Designing a minibinder against Ribonuclease 3

The target is bacterial Ribonuclease 3: MTQNLERLQRQIGYQFNQPALLKQALTHRSAAVKHNERLEFLGDAILNFIIAEALYHQFPKCNEGELSRMRATLVREPTLASLARQFELGDYLSLGPGELKSGGFRRESILADCVEAIIGAISLDSDLATTTKIVQHWYQAQLKQIQPGDNQKDPKTRLQEYLQGKRLPLPTYNVVEIKGEAHCQTFTVECYVKNIDRTFMGSGASRRKAEQAAAEKILQLLEMK

The starting binder is: MSQREVMERIIRALQDWLRGGREDPQPTVNILERLLPRLEDEVLREVLAQVIETLRNGMESAEELARMMIRRLRKAIEEL

In silico complex, binder last:
Amino acid sequence: MTQNLERLQRQIGYQFNQPALLKQALTHRSAAVKHNERLEFLGDAILNFIIAEALYHQFPKCNEGELSRMRATLVREPTLASLARQFELGDYLSLGPGELKSGGFRRESILADCVEAIIGAISLDSDLATTTKIVQHWYQAQLKQIQPGDNQKDPKTRLQEYLQGKRLPLPTYNVVEIKGEAHCQTFTVECYVKNIDRTFMGSGASRRKAEQAAAEKILQLLEMK
Amino acid sequence: MSQREVMERIIRALQDWLRGGREDPQPTVNILERLLPRLEDEVLREVLAQVIETLRNGMESAEELARMMIRRLRKAIEEL
Repeated sequence: MTQNLERLQRQIGYQFNQPALLKQALTHRSAAVKHNERLEFLGDAILNFIIAEALYHQFPKCNEGELSRMRATLVREPTLASLARQFELGDYLSLGPGELKSGGFRRESILADCVEAIIGAISLDSDLATTTKIVQHWYQAQLKQIQPGDNQKDPKTRLQEYLQGKRLPLPTYNVVEIKGEAHCQTFTVECYVKNIDRTFMGSGASRRKAEQAAAEKILQLLEMK
Repeated sequence: MSQREVMERIIRALQDWLRGGREDPQPTVNILERLLPRLEDEVLREVLAQVIETLRNGMESAEELARMMIRRLRKAIEEL
């Protein structure tokens, strides 16, 4: 007996004519030979097209650079993983034993790949017009909120440009702690900004990610009144 | 025994282990091993087999996998 996926199909808003495509989209390479990577490849291209087309029509006065940055924000791994979590995809994944035991059902890269694979599967089960309507519905809130401009840049760059615009000293970043094994490290970074005379902490899987987290906290403070 | 009853018994066994302080998994493992072949869904069986292995071997991941298994079973019960 195969897994009943009616709940998932209601959550994503699409009922498959070929249930095997959805089952394949949910199958990580660790679990089977017939897995989701080719579906992901197709879905990635379709997603980028759908989002590019939506942005083209929504922002007719934005240049290519602004459109590209907005598209990158909307199709990046954290955004896709957020959608995956809304659908609770981690509880439908087929994962091999090692991947399952290591928490693969909650890993952002696996979750994001699965969303793209589902898009590819929908397109094969239907057509591009249908797939476009489904994906646009998934992205309705994000497309309503997305804005061109400085919010598209990484936090370090945004903080630097803010301080430079006010002719203030640039921030200072220092690594204060590195924890974990070589393949699974957590970096803790402090960021000092002279005009605030405070230090903010950020953590991440790399020095760069930890610095971005620290910069983000400072930006949030600067935007509050 | 219906699939709903099989799934509910698996959930109860896992919940009892989680609530009992997670000290000795062997009574739970025994129950789950008897129920495993009665679970018709292939994906759920594969996941349960891994949960049993993590419990039997005292693996750090056992608690997280047990909680994940309960979520999968509850979703499956909704579709019966």

All structures and binding outcomes described here are predicted by computation; none comes from a laboratory measurement.

Step 1. K75L, in the binder's fourth helix, sharply decreases predicted affinity. Lys75 forms salt bridges with the target's Glu88 and Asp91 and rests against its Arg7 and Tyr92. Leucine has no charge to offer those acids, which may be why the variant has no reliably modelled binding position. Lys75 stays.

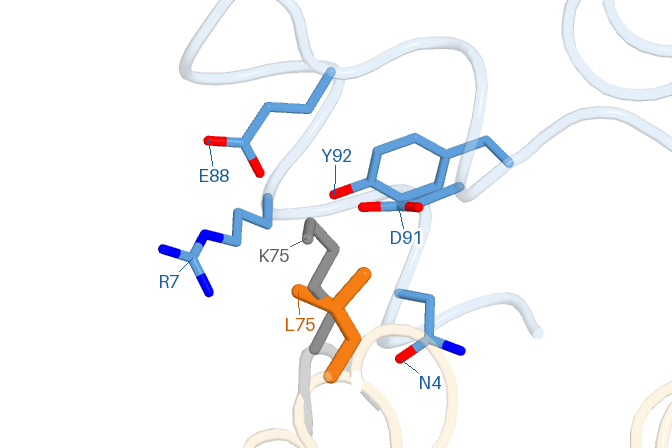
K75L beside target Asn4, Arg7, Glu88, Asp91 and Tyr92, with the old side chain in gray, the new one in orange and target residues in blue. Dashes in these pictures mark polar contacts in a single prediction; the discussion ignores those that don't recur across predictions.

Step 2. With E40Y, in a binder loop, the design is predicted to bind far worse. Glu40 lies against Met1, the target's first residue, whereas the tyrosine variant cannot be placed on the target with confidence. Either the bulky ring or the lost charge could be responsible, and the starting design is kept.

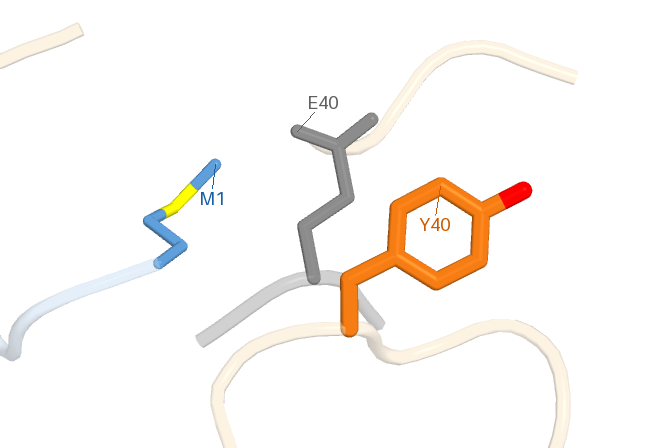
E40Y next to target Met1.

Step 3. E79D, near the end of helix 4, greatly increases predicted affinity. Glu79 has a salt bridge to the target's Arg10 and a hydrogen bond to its Arg7 backbone. Aspartate, one carbon shorter, gives up the bridge but bonds to the backbone of both Glu6 and Arg7. The first turn of a helix exposes backbone amides that suit a short acid, which seems to outweigh the like charge of target Glu6. Asp79 is carried forward.

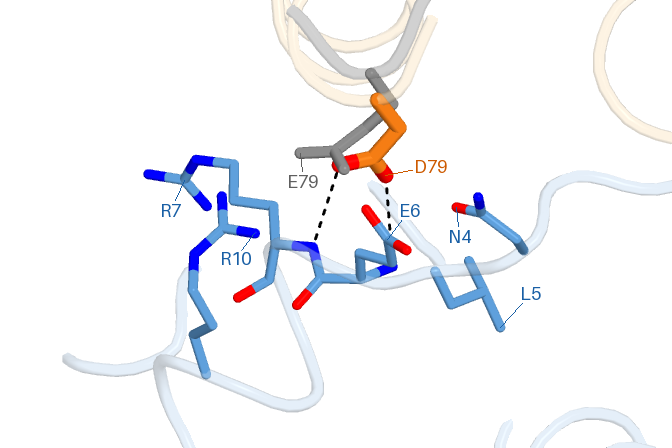
E79D with target Asn4, Leu5, Glu6, Arg7 and Arg10.

Step 4. K75R scores below the best design so far. Arginine keeps the salt bridges to target Glu88 and Asp91 and, like lysine, sits near the positive Arg7 of the target. Elsewhere, binder Met68 loses contact with target Phe105. The local contacts do not explain the drop, and lysine is retained.

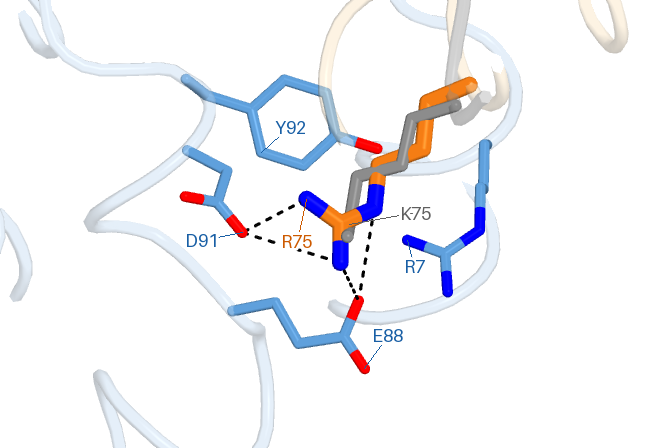
K75R among target Arg7, Glu88, Asp91 and Tyr92.

Step 5. The loop substitution D41N is predicted to destabilize the complex severely. Asp41 hydrogen bonds with the backbone of target Met1 and Gln3 and nestles against Thr2 and Gln3. Asparagine only grazes the target's Met1 and Asn4, and binder Val47 parts from target Leu100. The two side chains are nearly the same shape, so the negative charge probably helps seat this loop. Asp41 stays.

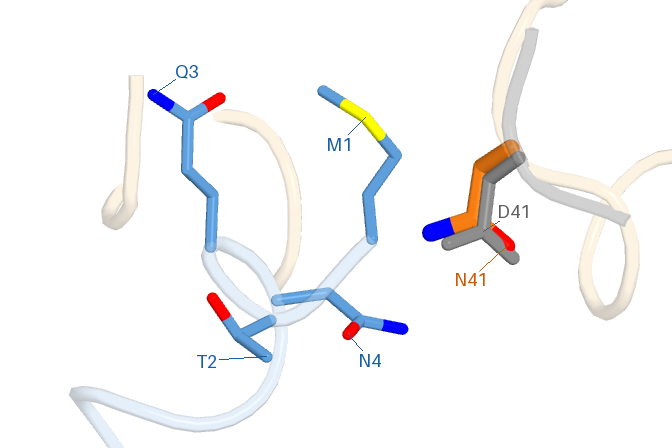
D41N alongside target Met1, Thr2, Gln3 and Asn4.

Step 6. M59E, in the loop between helices 3 and 4, is predicted to bind better. Methionine hardly reaches the target's Lys101, while glutamate forms a salt bridge with it. A nearly idle hydrophobic side chain becomes a charge partner, which likely accounts for the gain. Glu59 joins Asp79 in the best design so far.

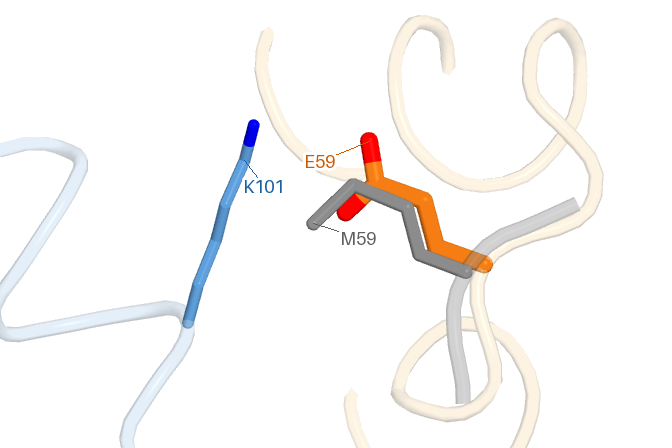
M59E near target Lys101.

Step 7. Predicted affinity decreases steeply with M68I in helix 4. Met68 lies across a hydrophobic patch formed by target Leu100 and Phe105; with isoleucine, no dependable bound arrangement emerges. Isoleucine is also hydrophobic, but it branches near the backbone and may lack methionine's flexible reach. The substitution is dropped.

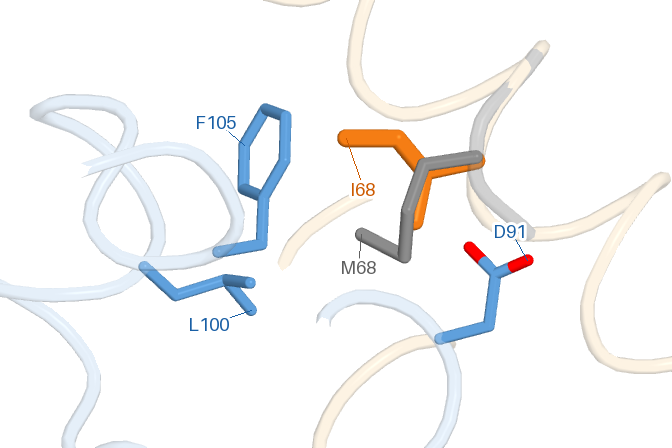
M68I with target Asp91, Leu100 and Phe105.

Step 8. V47M, in helix 3, scores far below the best design so far. Val47 touches target Leu100, but how the methionine variant would sit on the target is uncertain. A longer side chain may crowd a space that suits compact valine, which stays.

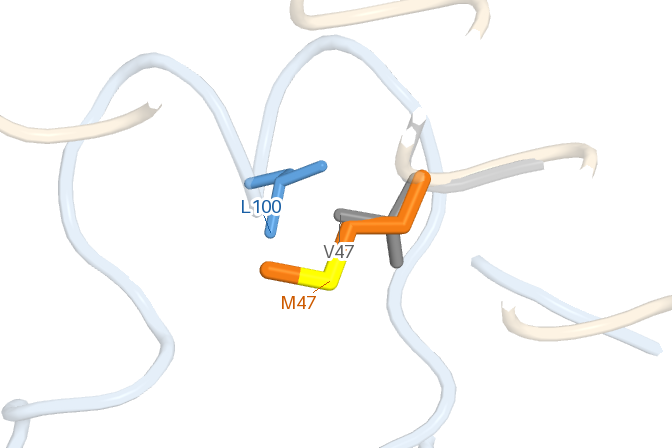
V47M near target Leu100, with the variant overlaid on the earlier design's bound position.

Step 9. V47L, at the same site, is predicted to bind much worse. Leucine still meets target Leu100, but binder Met68 no longer does, and binder Arg72 trades its hydrogen bonds to the backbone of target Gly90 and Leu93 for one to Gln3. New contacts with target Lys101 apparently do not compensate. Both replacements suggest that extra bulk here disturbs the wider fit, and Val47 is kept.

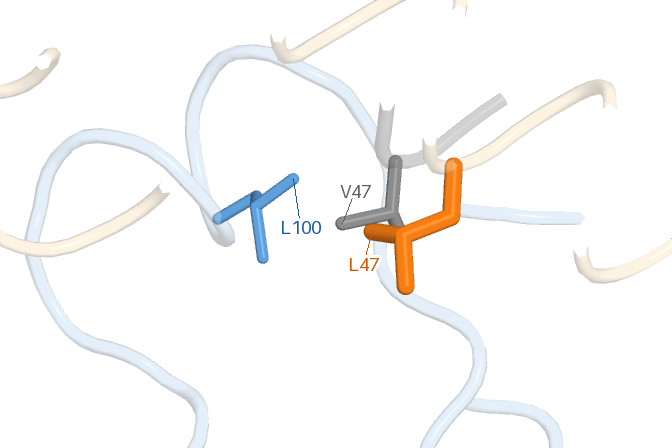
V47L beside target Leu100.

Step 10. T54D, in helix 3, leaves predicted affinity about the same. Thr54 rests against target Lys101; aspartate only brushes it, while binder Glu59 gains closer contact with that lysine. No new salt bridge forms, a reminder that an acid near a base does not always pair with it. Threonine remains.

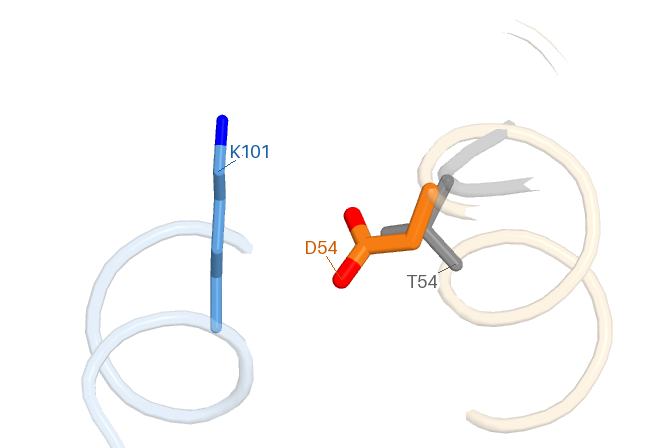
T54D next to target Lys101.

Step 11. E59D scores roughly level with the best design so far. The shorter acid preserves the loop's salt bridge to target Lys101 and also leans against it. Charge appears to matter more than length at this position. With nothing clearly gained, Glu59 stays.

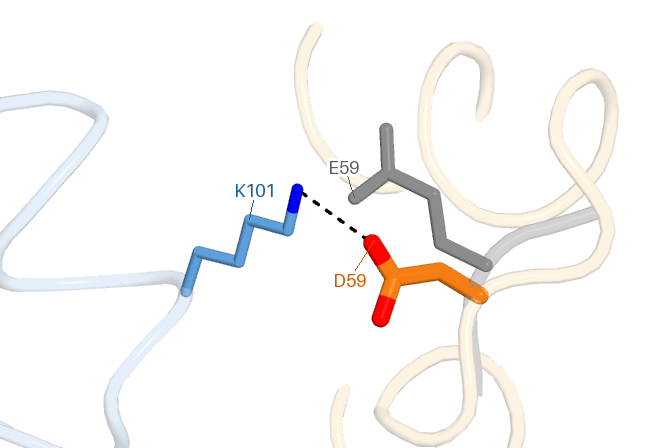
E59D with target Lys101.

Step 12. K75R, now in the design carrying Glu59, is predicted to destabilize the complex. Arginine has the same target partners as lysine, including the bridges to Glu88 and Asp91, and this time nothing is lost elsewhere. Its broader tip may fit less comfortably beside target Arg7, though the contacts show no cause. Lys75 is kept.

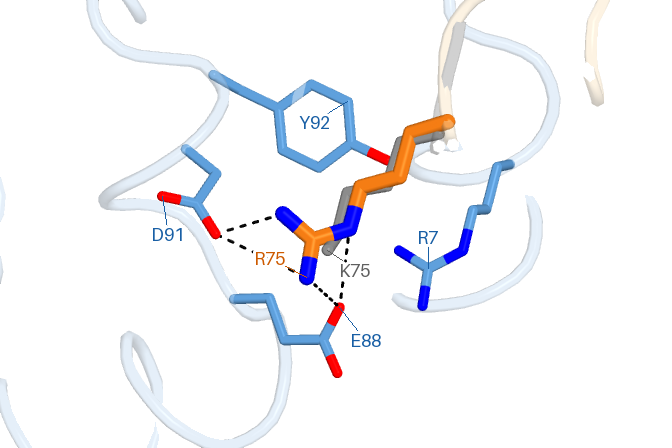
K75R surrounded by target Arg7, Glu88, Asp91 and Tyr92.

Step 13. Predicted binding is essentially unchanged by L44Q in helix 3. Leucine skims target Gln3, and glutamine makes a hydrogen bond to it. However, binder Asp41 stops packing against Gln3, and binder Arg72 loses its bond to the backbone of target Gly90. Gain and losses plausibly cancel, and Leu44 remains.

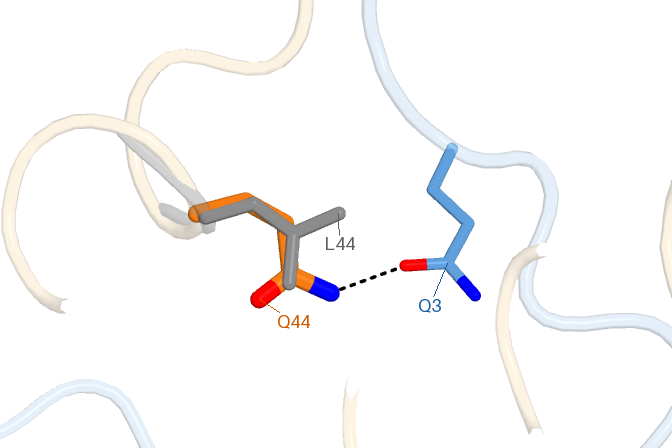
L44Q near target Gln3.

Step 14. A76I, in helix 4, brings a large decrease in predicted affinity. Alanine scarcely meets target Gln3, while isoleucine presses against it. Binder Asp41 loses its hold on Gln3, and binder Arg72 its bond to target Gly90, although binder Glu78 gains a salt bridge to target Arg10. The added bulk seems to displace more useful interactions. Ala76 stays.

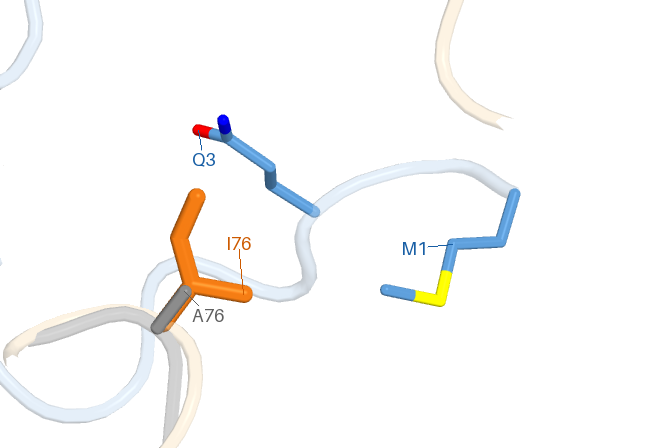
A76I with target Met1 and Gln3.

Step 15. T54Q is predicted to bind far worse. Threonine's packing against target Lys101 dwindles to a glancing touch with glutamine. Aspartate lost the same packing at no clear cost, so that alone cannot explain the result. Perhaps its charge compensated in a way that longer, neutral glutamine cannot. Thr54 is retained.

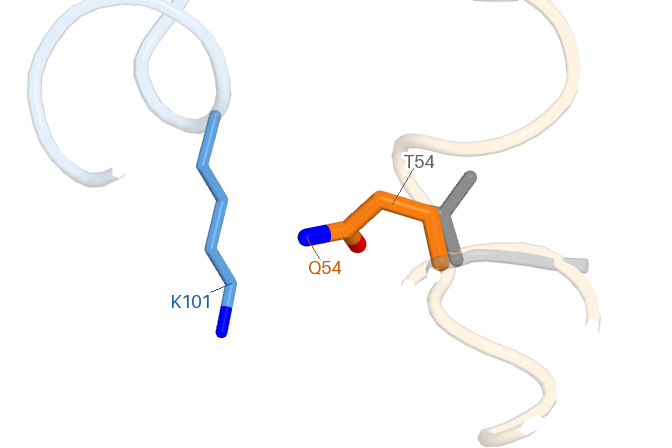
T54Q beside target Lys101.

Step 16. R72S, in helix 4, is predicted to destabilize the complex greatly. Arg72 hydrogen bonds to the backbone of target Gly90, Asp91 and Leu93, and the serine variant yields no trustworthy model of the complex. Serine is presumably too short to span backbone groups that arginine reaches all at once. Arg72 stays.

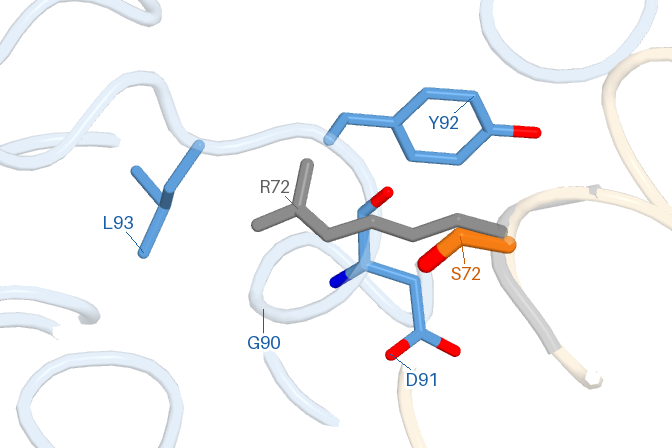
R72S with target Gly90, Asp91, Tyr92 and Leu93, the variant superimposed on the earlier design's bound position.

Step 17. Q50V, in helix 3, scores above the best design so far. Gln50 lies against target Pro97 and Leu100; valine keeps both and adds Lys101. A small hydrophobic side chain probably suits this surface, which includes the carbon stem of the lysine. Binder Val47 and Met68 lose contact with target Leu100, yet the predicted balance is favorable and Val50 is kept.

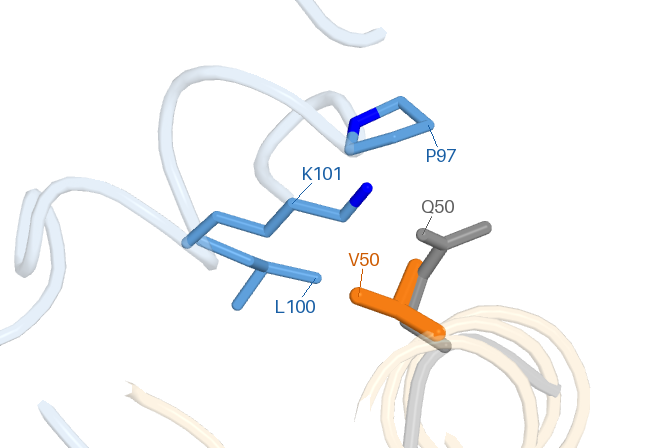
Q50V among target Pro97, Leu100 and Lys101.

The best design overall combines Q50V, M59E and E79D. It is predicted to bind far better than the start, with a confidently modelled interface.

Its sequence is: MSQREVMERIIRALQDWLRGGREDPQPTVNILERLLPRLEDEVLREVLAVVIETLRNGEESAEELARMMIRRLRKAIEDL

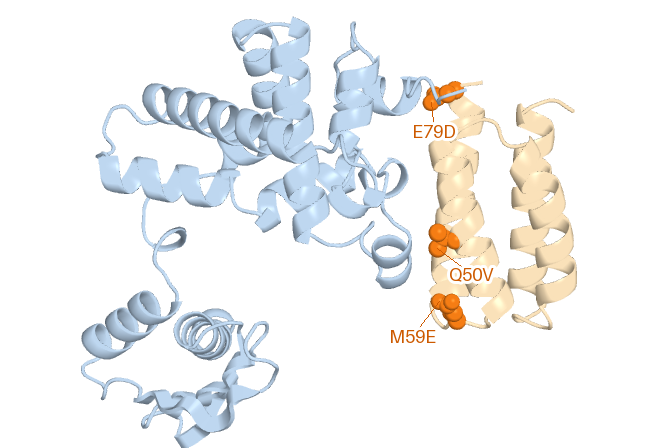
The final complex, with the target in pale blue, the binder in pale orange and the side chains changed by Q50V, M59E and E79D as orange spheres.

The predictions favor a binder that serves three parts of this target. Around the target's Pro97, Leu100, Lys101 and Phe105, they favor hydrophobic side chains at binder Val50, Leu65 and Met68. Acids border these, with binder Glu53 and either acid at position 59 pairing with target Lys101, and binder Glu64 with target Arg106.

Along the target's stretch from Glu88 to Leu93, they favor long, positive side chains on helix 4: Arg71 and Lys75 for salt bridges, and Arg72 for bonds to the backbone. At the target's N-terminal end, they favor short acids at binder positions 41 and 79 that engage the backbone, with binder Glu78 pairing with target Arg7.

The changes to avoid in the binder are extra bulk at Val47 or Ala76, tyrosine at 40, glutamine at 54, and loss of charge at 41, 72 or 75. Even similar-looking replacements, such as isoleucine for Met68 or arginine for Lys75, lower predicted affinity.